# Fitting a nanobody to a Pseudomonas nucleotidyltransferase domain protein

How does a binder cover an aromatic ring and its weakly polar neighbours while also satisfying the acidic groups around them? A ring favors nonpolar company, whereas a carboxylate gives up its water readily only in exchange for a polar partner. That is the problem posed by our site on a polymerase beta nucleotidyltransferase domain-containing protein from Pseudomonas.

The target sequence is: MNIETMAAAVAKWASSEPLIRKAYLFGSRVRGAHKPDSDLDVAVEIFTLQGDSSPFTTWTCEAQRLKASIAGVVPVIIDLDWYGGEVETPRIHQALEQSSVVVYNVENSTSTIPTN

The starting binder, a nanobody of 120 residues, is: QVQLVESGGGLVQAGGSLRLSCAASGFTVSGRLMGWYRQAPGKQRELVAAITASGRTSYADFVEGRFTISRGNAKNTVYLQMNSLSVEDTAVYYCATLNERSGINTFDYWGQGTQVTVSS

Modelled complex:
């Protein structure tokens, strides 16, 4: 499965998950430096659930469910990480700046249609 | 100074139960996100269960309804009740909490761990 097909699968997954604000592919598969069995690196920005103090708390409680829901959408292991910006997630921030592709953004998919 | 001390591990037969305790000092467990993690030999540390300050709980898929995280605020302690244990549950179990410093939200404080060994 090529990177374009993987990107479409991840975008479809992200669109089905209300918690996901934005999703990225990054890492060796985006750089073209991967092995055939390399993991697919995925980073997500998430909304904070009502009652949680921060996106970190939401991620802590939702990460395993999200990892389970994305598993198997592509034929490789997916490394799903939370991206909370440069301050909270500096290593993910640096990796995304080096090489990444935005595959989903709820703001770009936004419709202003107010009715069903 | 934050300290976390786990206890309650040990040897148990498959199908058995254990209750792990995490005694906390230097902060109040009811005011923070608390987590239980485990690490089996040759594997990465993985989240088992979490409880937020508001009391919302979360569990890893492999828990399959067998474990319950809770806290006893009077004892400043977080618990993990583990039922229907299997050999795959053998690991060192760790309690963790976050550092609430501005701009950094990660699990920074860890206990020493308590060994759980499930025999067939």
């Amino acid at each position: 499965m090529n990177i374009e097909t993987m990107a479409a699968a991840v975008a479809k997954w992200a669109s089905s998950e209300p918690l996901i604000r934005k999703a990225y592919l990054f890492g060796s598969r985006v750089r073209g430096a991967h092995k055939p069995d390399s993991d697919l690196d995925v980073a997500v920005e998430i909304f904070t659930l009502q009652g949680d103090s921060s996106p970190f708390t939401t991620w802590t409680c939702e990460a395993q469910r999200l990892k389970a829901s994305i598993a198997g959408v592509v034929p490789v292991i997916i490394d799903l990480d939370w991206y909370g910006g440069e301050v909270e997630t500096p290593r993910i921030h640096q990796a995304l700046e080096q090489s990444s592709v935005v595959v989903y953004n709820v703001e770009n998919s936004t419709s202003t249609i107010p009715t069903n | 100074q934050v300290q976390l001390v786990e206890s309650g591990g040990g040897l148990v037969q498959a199908g058995g139960s254990l209750r792990l305790s995490c005694a906390a000092s230097g902060f109040t467990v009811s005011g923070r996100l608390m987590g239980w993690y485990r690490q089996a030999p040759g594997k990465q540390r993985e989240l088992v269960a979490a409880i937020t300050a508001s009391g919302r709980t979360s569990y890893a898929d492999f828990v399959e309804g067998r474990f319950t995280i809770s806290r006893g605020n009077a004892k400043n302690t977080v618990y993990l009740q583990m039922n229907s244990l299997s050999v795959e549950d053998t690991a060192v179990y760790y309690c963790a909490t976050l550092n609430e410093r501005s701009g950094i939200n990660t699990f920074d404080y860890w206990g020493q761990g308590t060994q759980v060994t499930v025999s067939s």

Numbering runs sequentially along each chain and follows no antibody scheme. All structures and binding outcomes here are computed, with nothing measured at the bench.

The target presents Phe56, Thr57, Thr60, Cys61 and Glu62 on a helical stretch, with Asp52, Ser54 and Glu88 in loops. The nanobody meets them with its three binding loops, CDR1, CDR2 and CDR3. Every replacement is in the binder, and each variant is built from and compared with the incumbent, the best design so far.

## p.Arg56Gln

Binder Arg56, in CDR2, forms salt bridges with target Asp52 and Glu62. Relative to the starting design, is the glutamine variant a tighter or a looser binder?

Looser, by prediction, and it cannot be placed reliably on the target. Glutamine can hydrogen bond but has no charge to offer the two carboxylates, which probably explains the loss.

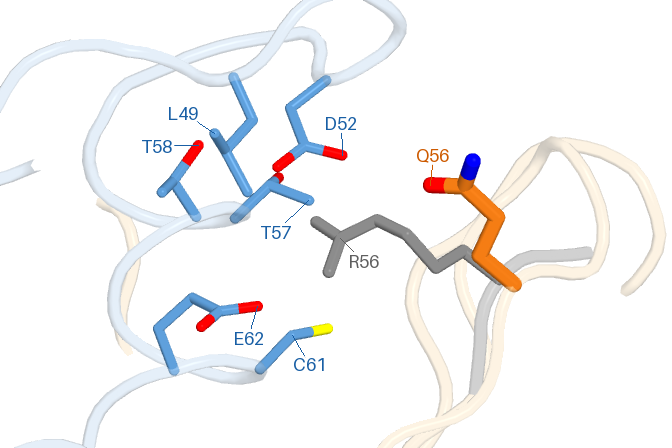
Here p.Arg56Gln is overlaid on the earlier pose, with the old side chain gray, the new one orange, and target residues including Asp52 and Glu62 blue. The close-ups each come from a single predicted structure, whose polar contacts are dashed; the description keeps to bonds found in a majority of the models.

## p.Leu33Ile/p.Thr52Asn

Binder Leu33, in CDR1, rests against target Phe56, Thr57 and Thr60, while binder Thr52, in CDR2, also meets Thr57. Does this pair of replacements strengthen or weaken the complex?

It weakens the modelled complex, leaving its geometry uncertain. Both replacements alter shape beside the target helix, and we cannot separate their effects here.

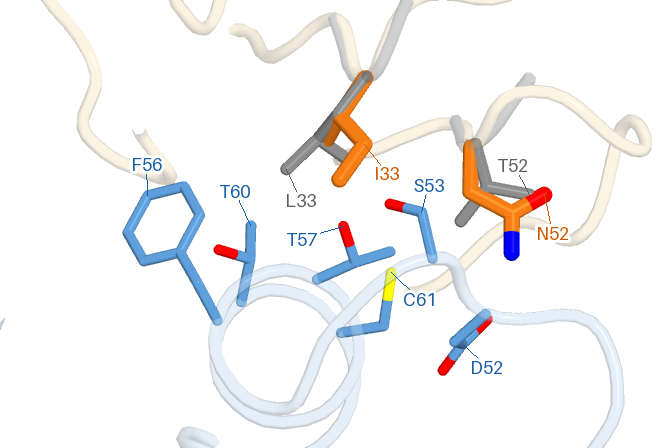
The p.Leu33Ile/p.Thr52Asn variant is overlaid on the earlier pose beside target Phe56, Thr57 and Thr60.

## p.Asn105His

In CDR3, Asn105 lies against target Phe56 and hydrogen bonds to target Glu88. Does histidine improve binding?

Yes, predicted binding improves, and this variant becomes the incumbent. His105 sits against target Ser54 and shows neither former contact, a trade that does not readily explain the gain.

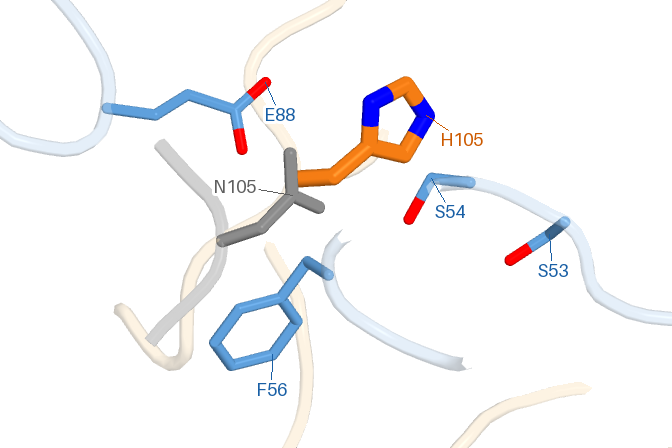
The p.Asn105His replacement appears with target Ser54, Phe56 and Glu88.

## p.Arg56Lys

The incumbent's Arg56 pairs with target Asp52 and Glu62 and also leans on Cys61. If we introduce lysine, should we expect a better binder?

No, expect a steep decline, with no dependable placement. Positive charge alone seems insufficient: arginine's longer reach and broad guanidinium group may span two carboxylates as lysine's single amine cannot.

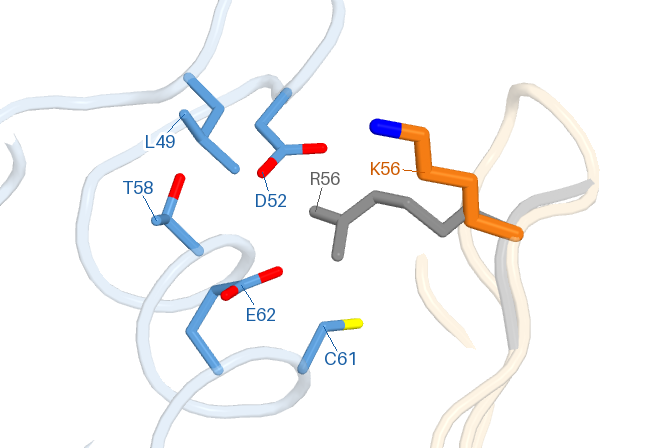
An overlay on the earlier pose shows p.Arg56Lys near target Asp52, Cys61 and Glu62.

## p.Arg56Asn/p.Phe107Ser

The bridging arginine now changes along with CDR3's Phe107, which contacts target Phe56. Weaker or stronger, with asparagine and serine in their places?

Far weaker in the prediction, with no clear binding arrangement. A charge and an aromatic surface disappear together, and either loss could be costly.

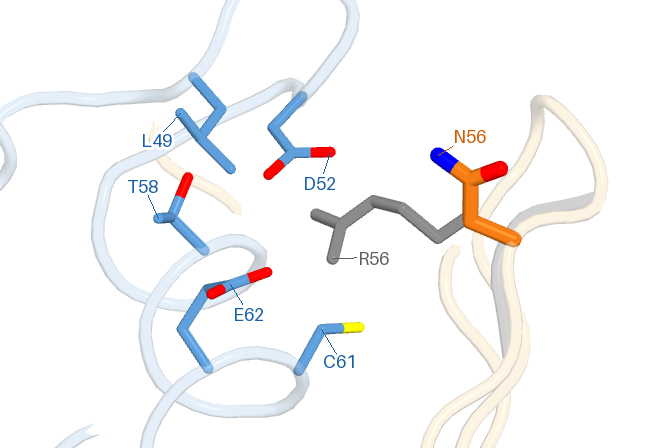
The p.Arg56Asn replacement is laid onto the earlier pose near target Asp52 and Glu62.

## p.Arg56Trp/p.His105Ser

Binder Arg56 holds the target's acidic pair, and binder His105 touches target Ser54. Do tryptophan and serine undermine what the incumbent does well?

Yes, computed binding worsens, and the new contacts are uncertain. Tryptophan supplies bulk but cannot form salt bridges, a plausible cause, although losing the histidine may contribute.

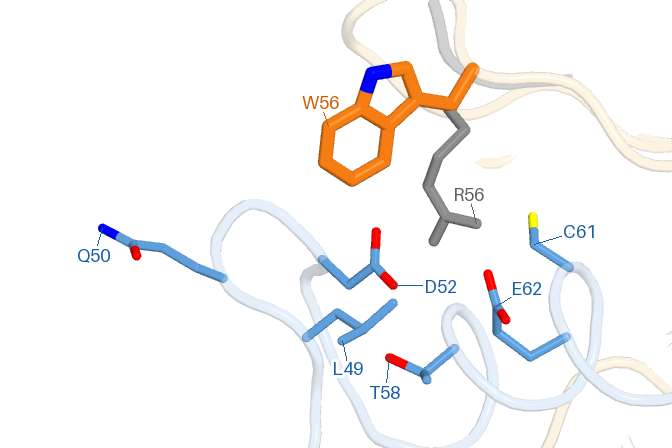
Target Asp52, Cys61 and Glu62 are drawn with p.Arg56Trp, overlaid on the earlier pose.

## p.Ser58Arg/p.Phe107Met

Ser58, in CDR2, touches target Cys61 and hydrogen bonds to its backbone, while binder Phe107 meets target Phe56. Is this variant tighter or looser than the incumbent?

Much looser, the prediction says, and no trustworthy pose emerges. Arginine may crowd the helix, or flexible methionine may be a poor substitute for a flat ring.

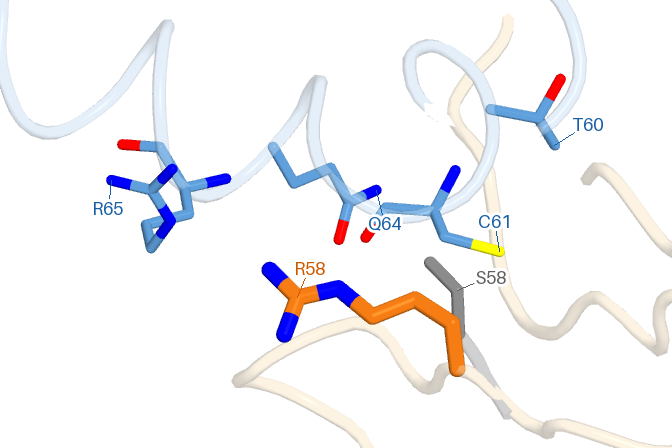
The p.Ser58Arg replacement is shown with target Thr60, Cys61, Gln64 and Arg65.

## p.Leu98Arg

Leu98, in CDR3, presses against target Phe56. Does arginine here strengthen or weaken the complex?

It greatly weakens the predicted complex, whose arrangement becomes doubtful. The likely trouble is a long, charged side chain losing water in a nonpolar neighbourhood.

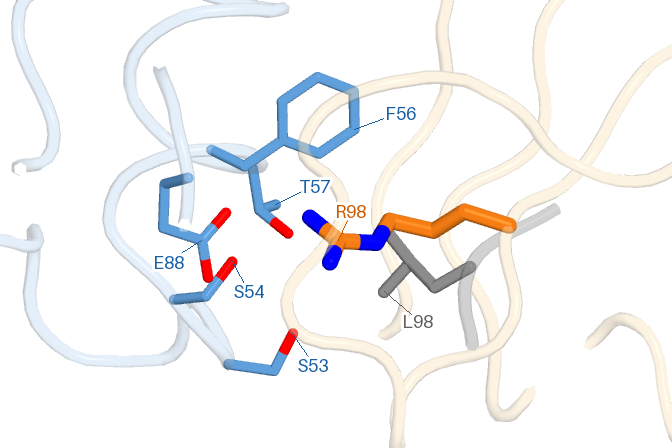
This view shows p.Leu98Arg with target Ser54, Phe56 and Thr57.

## p.Ala50Phe

Ala50, in CDR2, only grazes target Thr60. Does the larger surface of phenylalanine improve binding?

No, modelled binding is far worse, with no convincing fit. Light contact need not mean spare room, and the ring probably demands more space than the methyl group leaves.

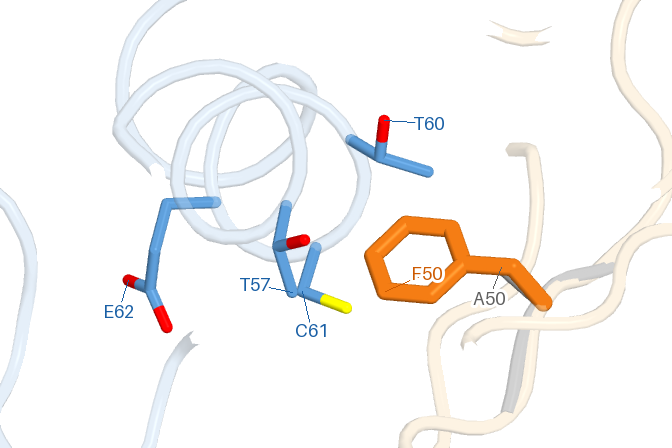
An overlay on the earlier pose places p.Ala50Phe near target Thr57, Thr60 and Cys61.

## p.Leu98Met

We return to binder Leu98 and its contact with target Phe56. With methionine there, should we expect improvement?

No, expect no meaningful change, so the incumbent keeps leucine. Met98 preserves the contact, suggesting that another uncharged side chain can do this job. Binder His105 gains contact with target Phe56 and a hydrogen bond to Glu88, without evident benefit.

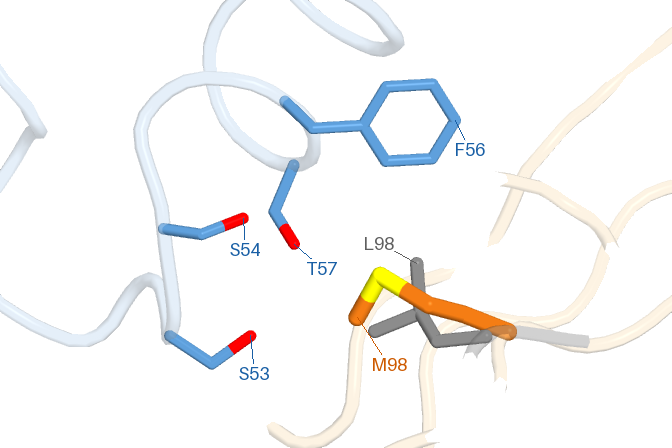
Target Ser54, Phe56 and Thr57 accompany p.Leu98Met.

## p.Leu33Ile/p.Thr106His

Binder Leu33 covers target Phe56, Thr57 and Thr60, whereas CDR3's Thr106 just brushes target Phe56 and Glu88. Weaker or stronger, with isoleucine and histidine?

Predicted binding is much weaker, and the pose is unresolved. Altered branching at 33, added bulk at 106, or both could disturb the fit around the target's ring.

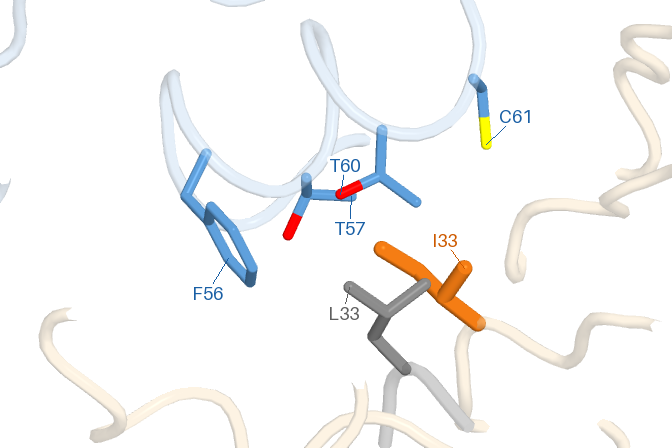
The p.Leu33Ile replacement is drawn with target Phe56, Thr57 and Thr60.

## p.Leu33Gln

Binder Leu33 now changes alone, over those same three helical residues. Does glutamine undermine the incumbent's fit?

Yes, severely, according to the prediction, which yields no reliable contacts. An amide here would probably shed water without finding enough hydrogen bonds in return.

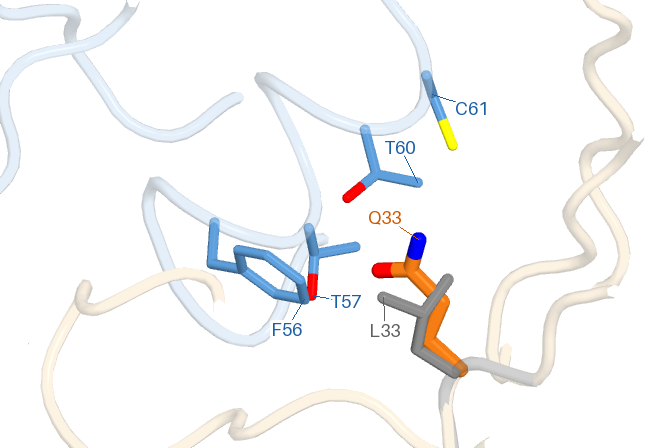
Laid onto the earlier pose, p.Leu33Gln appears beside target Phe56, Thr57 and Thr60.

## p.Ser58Gly/p.Gly103Pro

Binder Ser58 lies against target Cys61 and bonds to its backbone, while CDR3's Gly103 scarcely reaches target Glu88. With glycine at 58 and proline at 103, is the binder tighter or looser?

Tighter, as computed, and both replacements pass into the incumbent. Gly58 and Pro103 make only glancing contact with target Cys61 and Glu88, respectively. Binder Leu47 now meets target Thr60, and binder Arg56 no longer leans on Cys61.

Proline may restrain CDR3 in a useful shape, or glycine may let the surfaces settle differently. Neither earns the credit alone, but the serine's hydrogen bond appears dispensable in this combination.

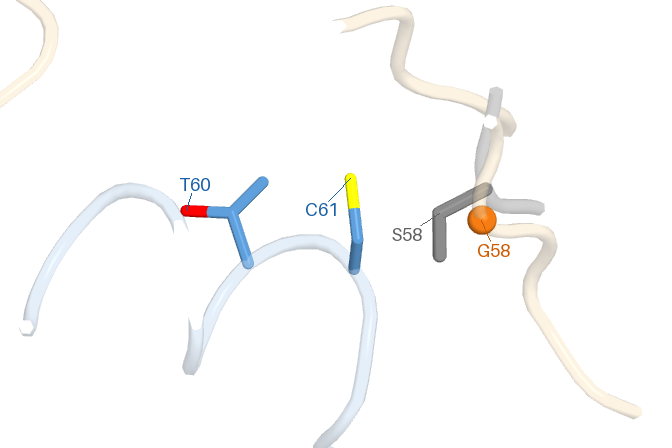
The p.Ser58Gly replacement appears beside target Thr60 and Cys61.

## p.Thr106Arg

In this incumbent, binder Thr106 rests against target Phe56. Does arginine strengthen or weaken the complex?

It strengthens the predicted complex and is carried forward. Arg106 itself only skims Phe56, but neighbouring His105 gains a backbone hydrogen bond with target Glu88, while binder Leu47 loses its contact with target Thr60. The benefit may therefore be indirect, through loop shape or a general attraction to the acidic surface.

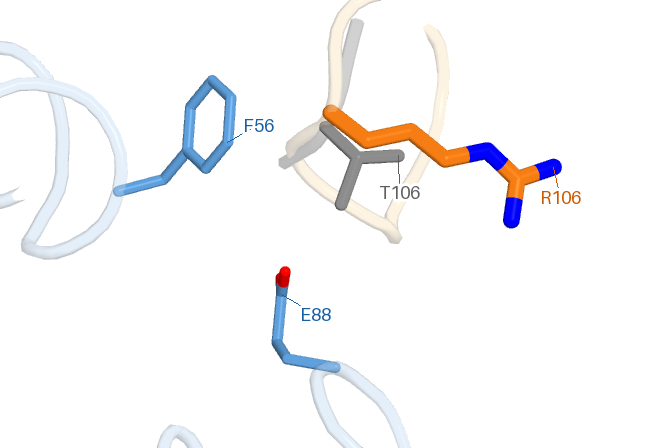
Target Phe56 and Glu88 are shown with p.Thr106Arg.

## p.Thr52Ser/p.Leu98Thr

Binder Thr52 now contacts target Thr57 and Cys61, and binder Leu98 still meets target Phe56. Does shrinking both side chains improve binding?

Yes, modelled binding improves, making this the incumbent. Ser52 lightly touches target Asp52, Thr57 and Cys61, while Thr98 retains the Phe56 contact. Smaller groups might ease the approach to the helix, but the contacts reveal neither a clear cause nor which replacement helps.

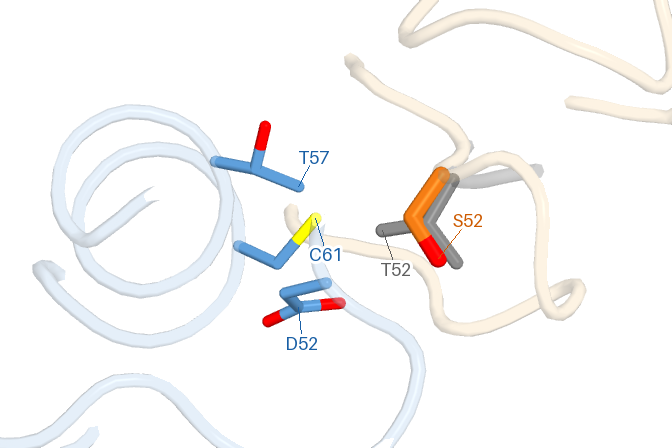
This view shows p.Thr52Ser with target Asp52, Thr57 and Cys61.

## p.Arg56Met/p.Phe107His

Binder Arg56 still bridges target Asp52 and Glu62, and binder Phe107 lies against target Phe56 and Thr60. If we introduce methionine and histidine, should we expect improvement?

No, expect a large decline, with the binder's position left in doubt. Methionine cannot pair with the acids, and histidine offers a smaller, more polar ring, so both may contribute.

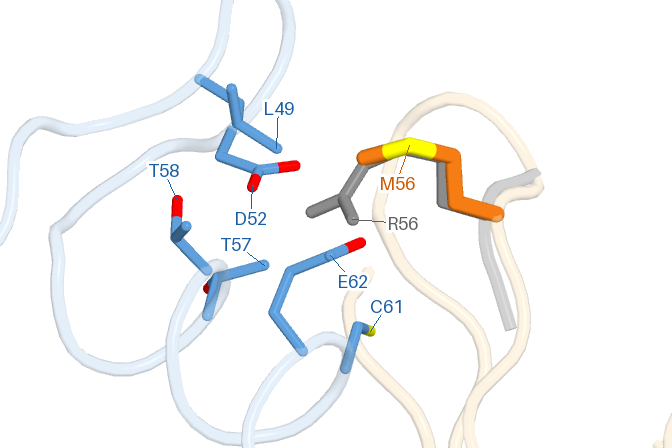
The p.Arg56Met replacement is overlaid on the earlier pose near target Asp52 and Glu62.

## p.Leu33Ile

Binder Leu33 continues to touch target Phe56, Thr57 and Thr60. Weaker or stronger, with its isomer as the only replacement?

Weaker, by prediction, so leucine stays. Ile33 keeps both threonine contacts but loses Phe56, suggesting that branching nearer the backbone leaves the ring less well covered. This could account for part of the decline in the two earlier variants containing Ile33, although their backgrounds differ.

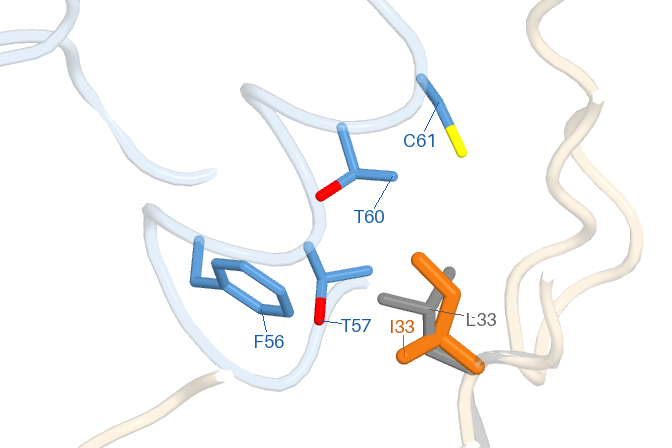
Target Phe56, Thr57, Thr60 and Cys61 are drawn with p.Leu33Ile.

## The resulting design

The best design of the series carries p.Thr52Ser/p.Ser58Gly/p.Leu98Thr/p.Gly103Pro/p.Asn105His/p.Thr106Arg. Its predicted binding is far better than that of the start, and its interface is modelled with confidence.

Its sequence is: QVQLVESGGGLVQAGGSLRLSCAASGFTVSGRLMGWYRQAPGKQRELVAAISASGRTGYADFVEGRFTISRGNAKNTVYLQMNSLSVEDTAVYYCATTNERSPIHRFDYWGQGTQVTVSS

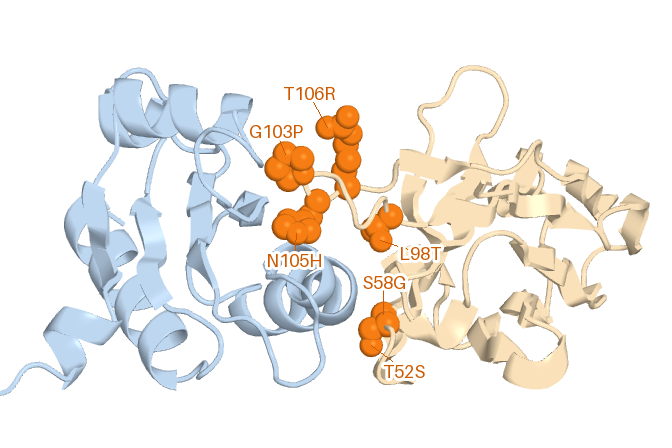
The whole complex shows the target in pale blue, the binder in pale orange, and side chains that differ from the start as orange spheres.

## What does this target want?

The predictions favor arginine at binder position 56, facing target Asp52 and Glu62. Every variant lacking it fares worse, even the one with lysine. Around target Phe56 and the nearby threonines, they favor leucine at binder position 33 and an uncharged residue at 98, where leucine, methionine and threonine all maintain contact. Binder Phe107 also appears worth keeping, though it is never replaced alone.

At the edge of the site, they favor binder His105, which in the best design touches target Ser54 and Phe56 and hydrogen bonds with Glu88. Binder Ile104 and framework Asp61 extend the interface to target Val87 and Gln64, respectively. Arginine is favored at binder position 106, while small residues at 52 and 58 and proline at 103 have support only from paired replacements.

The choices to avoid in the binder, on these predictions, are isoleucine or glutamine at 33, a bulky ring at 50, arginine at 98, and giving up the arginine that faces the two acids.